User: The target is a bacterial phage-related protein: MTNQRKLLYWEGSSKKDFKDFPIGVQKDMGVALFVVQLGGMPNSAKPWKGLGPGVYELVEDHRGDAFRAVYSVRIGDAVHVLHAFQKKSKSGIATPQPDVDLIEKRLKSVLARYGAGGRT

The starting binder is a nanobody: QVQLVESGGGLVQPGGSLRLSCVDSRSLLDYYILNWYRQAPGKERELVAALINSRLTYYADSVKGRFTISRDNAKNTVYLQMRDLKPEDTAVYYCNLVLYADLNDGPWGQGTQVTVSS

Predicted complex (target, then binder):
């Protein structure tokens, strides 16, 4: 069965964390993630450096608070949402190390399950 | 639970027009990305159109310029206006609603048959 929309998977608690965002943020990020499922690049996405190709973060600001969702498209017919979190409202502050570590851990878990050429 | 009812299909000659409707019994269209799919006999189901938000739509290349997706919130209805219909548009058409906060596929309606034949 061919579906032009990639399947989307939530890693760990990322769906629960996403649902804790303000509704307006959920709507804007949901739109962006749907565009990703169609193979596009949403305006709010930027590359997540240091983890190889196909990892991006969605950036949404809402009433002075910053919200992030990091996803991977490295497995060709899927979108994996690795982590959804609120960043403190200070502009330019690096992502806290615990969030960085969690993103890396979850990406490794995804890759271990699917691996290049091992999707089944 | 969302219950979707499609209607508006039928038999039409090549070049003709039809408007499909999909009614959401729960009146929650504002929370959804609104989709139309189709499936011809012996073929895989394909996404035809999506109304992603008020400014962003998707159309499959095979229908671009001929089909228009829209909604009427007062009637809780999603429309697919089909113009310049061709025999290859013959299929069962399904609407599908995807919740912004949960991007997995929702349930499918029963579908409405569109047949384009001389």
């Amino acid at each position: 069965m061919t579906n032009q929309r990639k399947l989307l998977y939530w890693e760990g608690s990322s769906k629960k964390d996403f649902k804790d965002f303000p509704i307006g943020v959920q709507k804007d990020m949901g739109v962006a993630l749907f565009v990703v499922q169609l193979g596009g690049m949403p305006n709010s996405a930027k590359p997540w450096k240091g983890l190889g190709p196909g990892v991006y973060e969605l950036v949404e600001d809402h009433r002075g608070d910053a919200f992030r969702a990091v996803y991977s498209v490295r497995i060709g017919d899927a979108v994996h949402v690795l982590h959804a979190f609120q960043k403190k409202s200070k502009s330019g502050i690096a992502t806290p190390q615990p969030d960085v570590d969690l993103i890396e851990k979850r990406l490794k878990s995804v890759l271990a399950r699917y691996g290049a050429g091992g999707r089944t | 639970q969302v219950q979707l009812v499609e209607s508006g299909g039928g038999l039409v000659q090549p070049g003709g027009s039809l408007r499909l409707s999909c009614v959401d019994s729960r009146s929650l269209l504002d929370y959804y990305i609104l989709n139309w799919y189709r499936q011809a006999p012996g073929k895989e189901r394909e996404l035809v159109a999506a109304l992603i938000n008020s400014r962003l739509t998707y159309y499959a290349d095979s229908v671009k310029g001929r089909f228009t997706i829209s909604r009427d919130n007062a009637k809780n209805t999603v429309y697919l206006q089909m113009r310049d219909l061709k025999p290859e548009d013959t299929a069962v058409y399904y609407c599908n609603l995807v919740l912004y906060a949960d991007l997995n596929d929702g349930p499918w309606g029963q579908g409405t048959q569109v047949t384009v034949s001389s």

How does it sit?

Model: All structures and binding effects here are predicted by computation, not measured in a laboratory. Numbering runs sequentially along each chain, without an antibody scheme.

The binder covers a helical face and the target's N-terminal loop. Binder I33, A50, I52 and L103 gather around target F34, while binder Y100 lies against target K27, G30 and V31. Binder Y58 hydrogen-bonds to target Q4, and binder D102 forms a salt bridge with target K15.

User: What do binder edits N53W and N104D do?

Model: N53 in CDR2 rests against target V31, and N104 in CDR3 grazes target R5 and L8. The mutant ranks far worse, so the start remains the baseline. No reliable pose emerges to explain why.

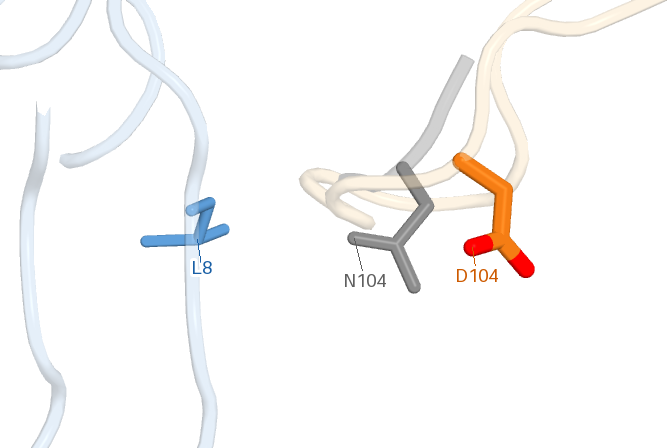
N104D is shown near target L8, with the old side chain gray, the new one orange and target residues blue. The close-ups each come from a single predicted structure, whose polar contacts are dashed; only those that persist from model to model count as bonds in the text.

User: And N104D with S54D?

Model: S54 in CDR2 has no consistent target contact, and N104 only those light ones. The modelled interface improves, making this the baseline. D54 stays free, while D104 replaces D102 as the salt-bridge partner of target K15, and binder V98 meets target R5. The new charge pairing may help, though neither edit is isolated. N53W now looks the likelier cause of the previous loss.

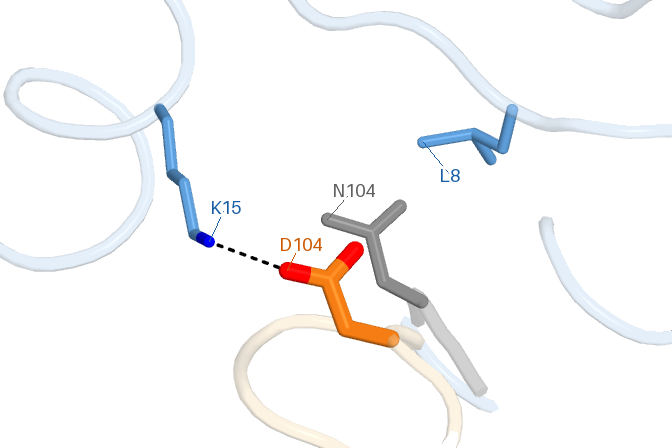
N104D is shown with target L8 and K15.

User: What about D30S and V98G?

Model: D30 in CDR1 brushes target K27, and V98 in CDR3 lies against target R5. This ranks far worse and is dropped. Its placement is uncertain, but glycine may both remove packing and loosen CDR3.

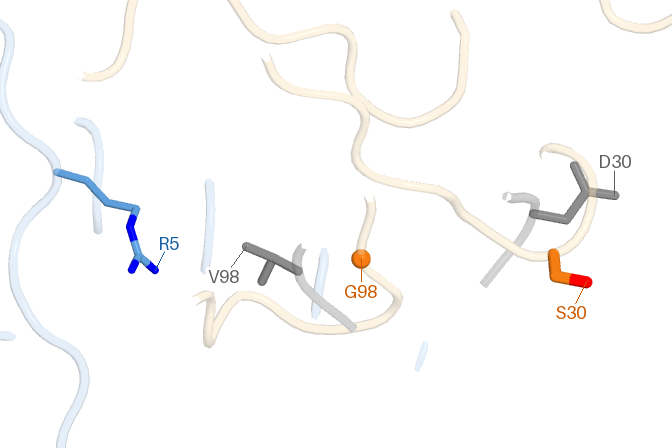
V98G and D30S are shown with target R5.

User: L56I with D105W?

Model: L56 in CDR2 skims target V31 and V35, while D105 in CDR3 salt-bridges target R5. The ranking is essentially unchanged, and the baseline stays. W105 lies against R5, binder E46 and L47 gain hydrogen bonds to target N3, and binder A50 leaves target F34. Gains and losses may cancel.

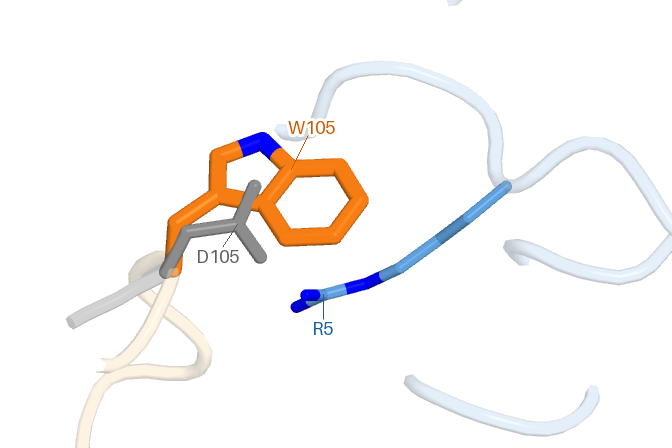
D105W is shown beside target R5.

User: L56V with Y100L?

Model: L56 is peripheral, whereas Y100 in CDR3 rests on target K27 and V31. The modelled interface deteriorates, and neither edit is kept. V56 makes no lasting contact, and L100 reaches target K27, G30 and V31. A broad ring may cover this helix better than leucine, though the contacts don't establish that.

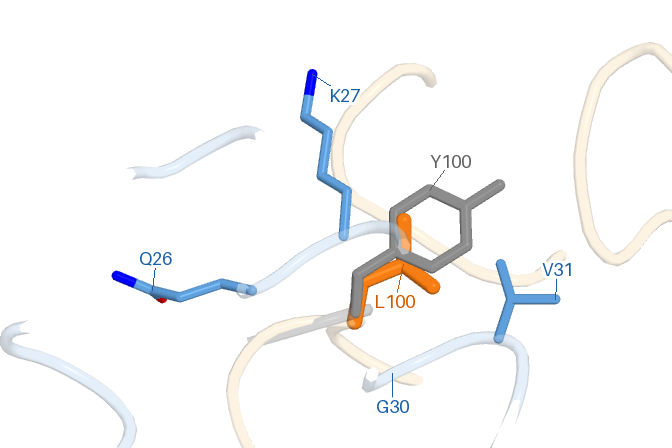
Y100L is shown with target Q26, K27, G30 and V31.

User: How do I52T and Y100R fare?

Model: I52 in CDR2 contacts target V31 and F34, and Y100 spans target K27 and V31. The pair ranks far worse and is discarded. No dependable pose results. Threonine would offer less nonpolar surface, and arginine may be repelled by K27.

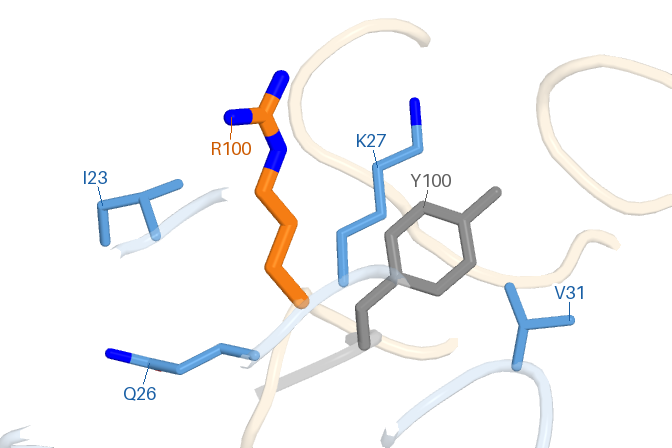
Y100R is laid onto the earlier design's pose, with target I23, Q26, K27 and V31.

User: N53W with V98H?

Model: In this baseline, N53 only grazes target V31, and V98 meets target R5. The mutant ranks far worse, leaving the baseline intact. W53 contacts target K27 and G30, and H98 hydrogen-bonds to R5, but the binder shifts and its Y100 loses target K27 and V31. The larger side chains may be displacing useful packing.

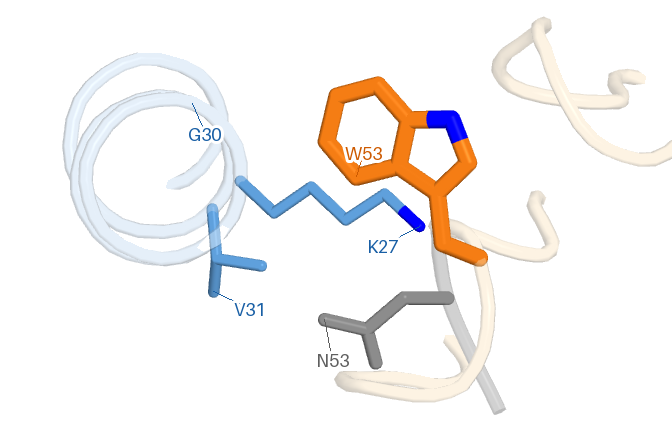
N53W is shown with target K27, G30 and V31, the old binder laid onto the new pose.

User: V98Y and L103N?

Model: V98 touches target R5. L103 in CDR3 hydrogen-bonds to R5 through its backbone and nestles against target G30 and L33. The modelled interface deteriorates sharply, so both edits are dropped. Y98 hydrogen-bonds to target Q37 and N103 to the backbone of target L8, but the leucine's contacts vanish, as does binder D102's bond to target W10. New polar bonds apparently cannot replace that fit.

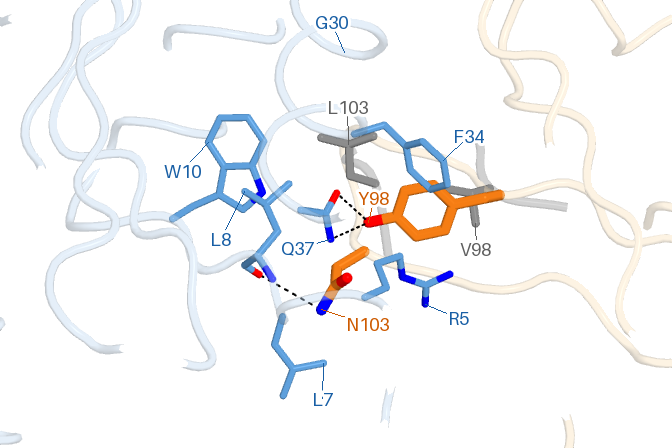
L103N and V98Y are shown with target R5, L8, G30, F34 and Q37.

User: What happens with Y58A and L103K?

Model: Y58 in CDR2 bonds to target Q4 and leans on target L38, while L103 engages target R5, G30 and L33. This ranks far worse and is set aside. The pose is unresolved. Plausibly, alanine gives up the tyrosine's contacts while lysine puts charge on a nonpolar patch.

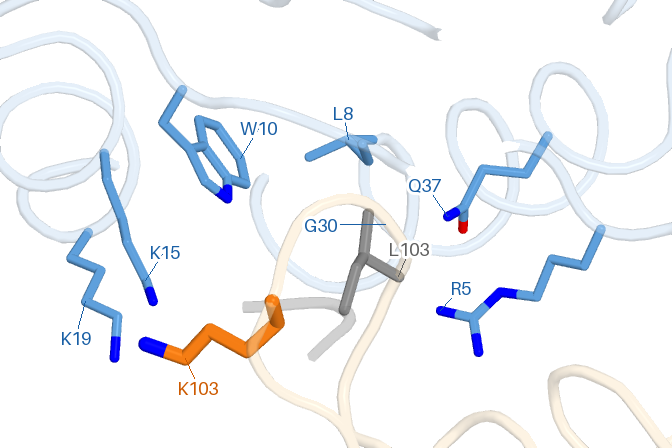
L103K is laid onto the earlier design's pose, with target residues including R5, L8, W10 and G30.

User: D102W with L103M?

Model: D102 in CDR3 touches target K15, salt-bridges target K19 and bonds through its backbone to target W10. L103 sits on target G30 and L33. Ranking far worse, the mutant is not kept. The pose shifts: W102 lies among target W10, K15, F18 and K19, but M103 has no stable contact, and binder V98 and Y100 lose their packing. Accommodating tryptophan may pull CDR3 out of place.

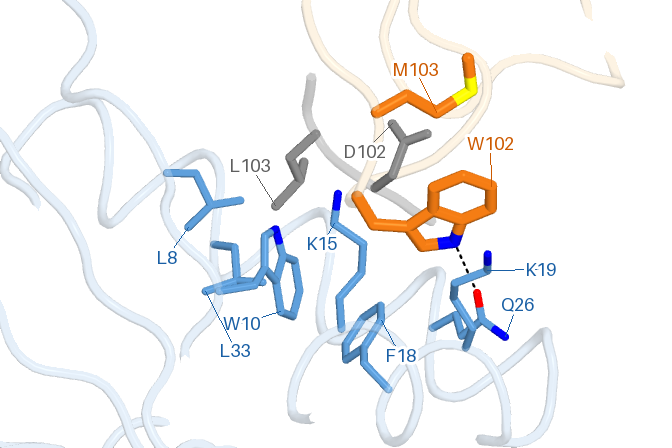
D102W and L103M are shown with target W10, K15, F18, K19 and L33.

User: I33L and Y58G?

Model: I33 in CDR1 contacts target F34, and Y58 holds target Q4 and L38. The modelled interface deteriorates greatly, and the baseline stands. L33 keeps F34 and adds target V31, while G58 merely brushes target M1. Losing the tyrosine is the likelier cause, consistent with the Y58A mutant.

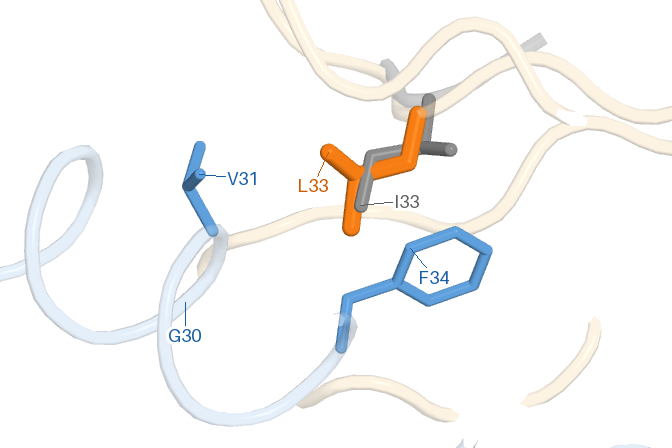
I33L is shown with target G30, V31 and F34.

User: How about A101M and D102Y?

Model: A101 in CDR3 skims target F18, K19 and Q26, and D102 engages target W10, K15 and K19. The pair ranks worse and is dropped. M101 reaches target I23 and Q26. Y102 touches both lysines but lacks the salt bridge and the W10 bond, suggesting that a small acid suits this basic patch better.

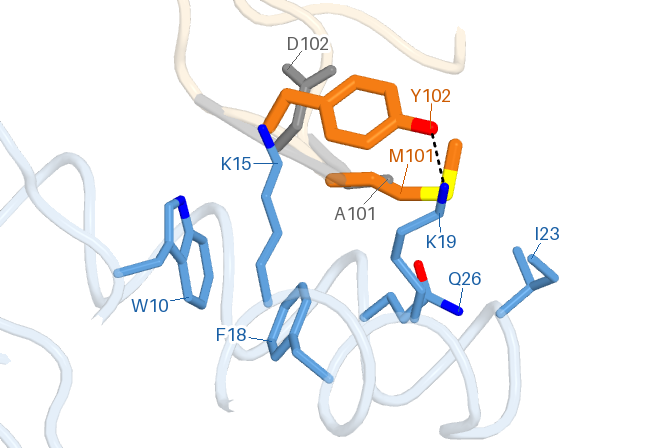
D102Y and A101M are shown with target W10, K15, F18, K19, I23 and Q26.

User: D30G with Y100A?

Model: D30 grazes target K27, and Y100 covers target K27 and V31. The modelled interface deteriorates, so the baseline holds. A100 hardly reaches the helix, and binder V98 and D102 lose contacts too. The ring may help seat the whole loop, although G30 could contribute to the loss.

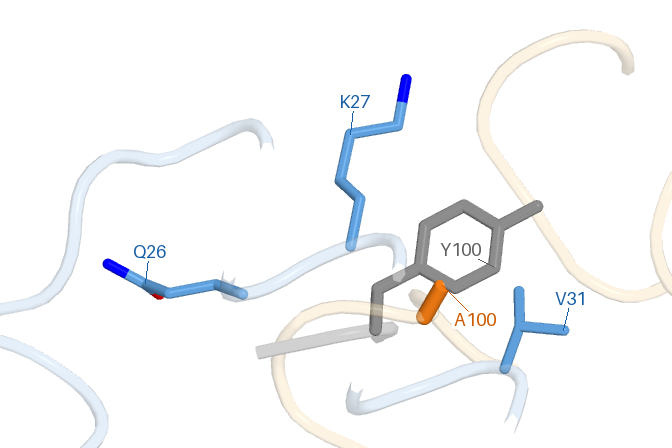
Y100A is shown with target Q26, K27 and V31.

User: N35A and I52Y?

Model: N35 in CDR1 lightly touches target F34, and I52 rests on target V31 and F34. This mutant ranks far worse and is discarded. A35 loses contact, Y52 adds target V35, and binder D102 loses its bond to target W10. The ring may be too bulky, but the contacts don't clearly explain so large a drop.

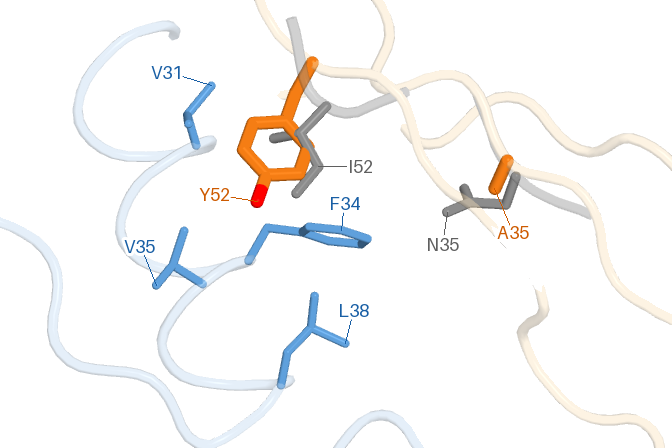
I52Y and N35A are shown with target V31, F34, V35 and L38.

User: I52L and L99S?

Model: I52 contacts target V31 and F34, while L99 in CDR3 has no persistent target partner. The mutant ranks better and becomes the baseline. L52 keeps the same partners and S99 remains free, so the contacts don't explain the gain. Leucine's branching may fit better, or serine may favor the loop's bound shape.

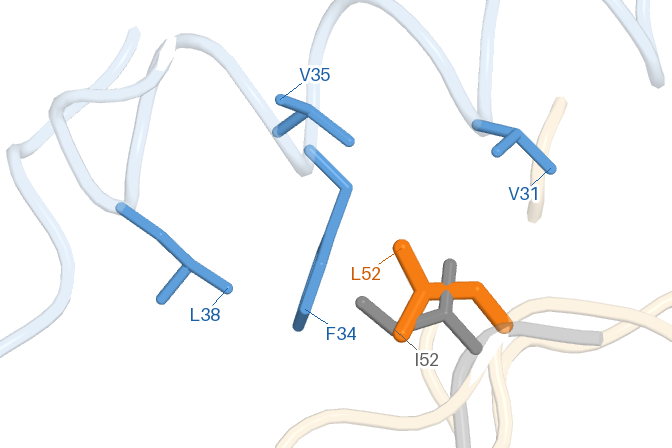
I52L is shown with target V31, F34, V35 and L38.

User: What do L56Y and V98W do?

Model: L56 brushes target V31 and V35, and V98 lies against target R5. The modelled interface deteriorates sharply, and neither edit carries forward. Y56 hydrogen-bonds to target N43 and W98 meets target F34, while binder L103 loses target R5 and G30. Bulk at 98 probably disturbs how CDR3 sits.

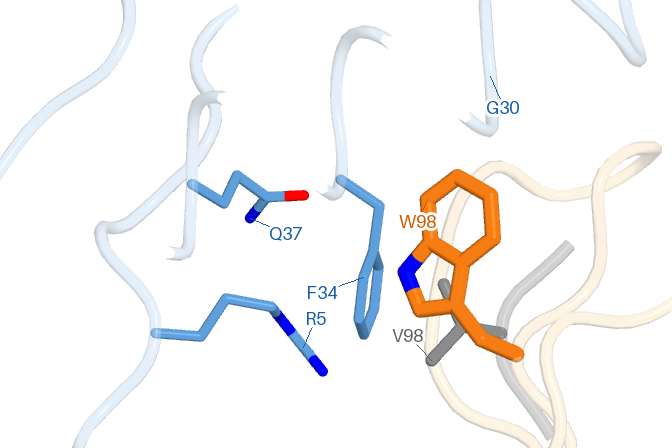
V98W is shown with target R5, G30, F34 and Q37.

User: I33F with L103M?

Model: I33 touches target F34, and L103 engages target R5, G30 and L33. This ranks far worse, so the baseline stays. M103 retains those contacts and adds target L8 and F34. F33 spreads onto target G30 and V31, which binder Y100 loses, so the new side chains may crowd out the tyrosine.

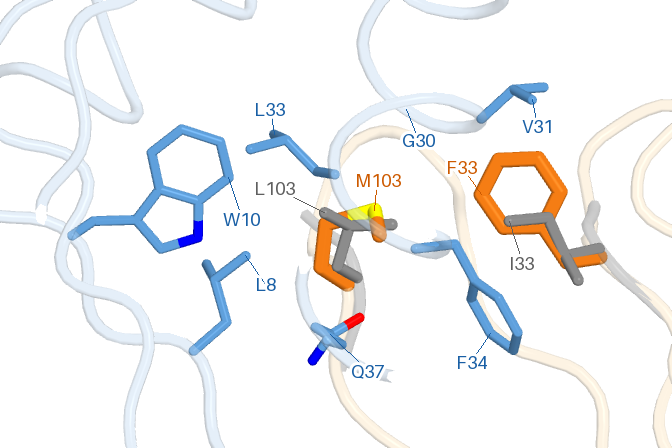
L103M and I33F are shown with target L8, G30, V31, L33 and F34.

User: Which design is best overall?

Model: The one carrying I52L, S54D, L99S and N104D: QVQLVESGGGLVQPGGSLRLSCVDSRSLLDYYILNWYRQAPGKERELVAALLNDRLTYYADSVKGRFTISRDNAKNTVYLQMRDLKPEDTAVYYCNLVSYADLDDGPWGQGTQVTVSS

It ranks far better than the start, and its interface is confidently predicted.

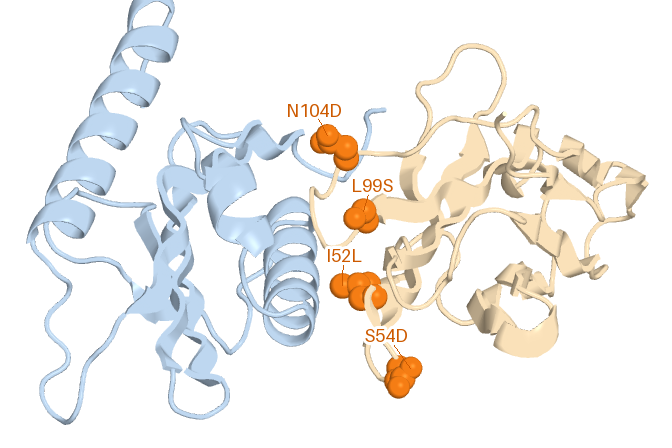
The whole final complex is shown with the target pale blue, the binder pale orange and side chains that differ from the start as orange spheres.

User: What does this target want from a binder?

Model: Because edits come in pairs, individual preferences are inferences. The predictions favor modest aliphatic side chains on the target's G30 to F34 stretch, supplied by binder I33, A50, L52 and L103. They favor tyrosines on either side, with binder Y100 over target K27, G30 and V31, and binder Y58 at target Q4 and L38.

Acids at binder 102 and 104 appear to suit the area around target K15 and K19, although those salt bridges do not persist in the final model. There, binder D102 and L103 make backbone hydrogen bonds to target W10 and R5, respectively. R5 also meets the binder's compact V98 and its D105, where tryptophan seems tolerated.

The predictions argue against glycine or large rings at binder 98, replacing L103 or either of those tyrosines, threonine at 52, and aromatic bulk at 33, 52, 53 or 102. Added contacts repeatedly fail to improve the modelled interface when CDR3 gives up its existing fit.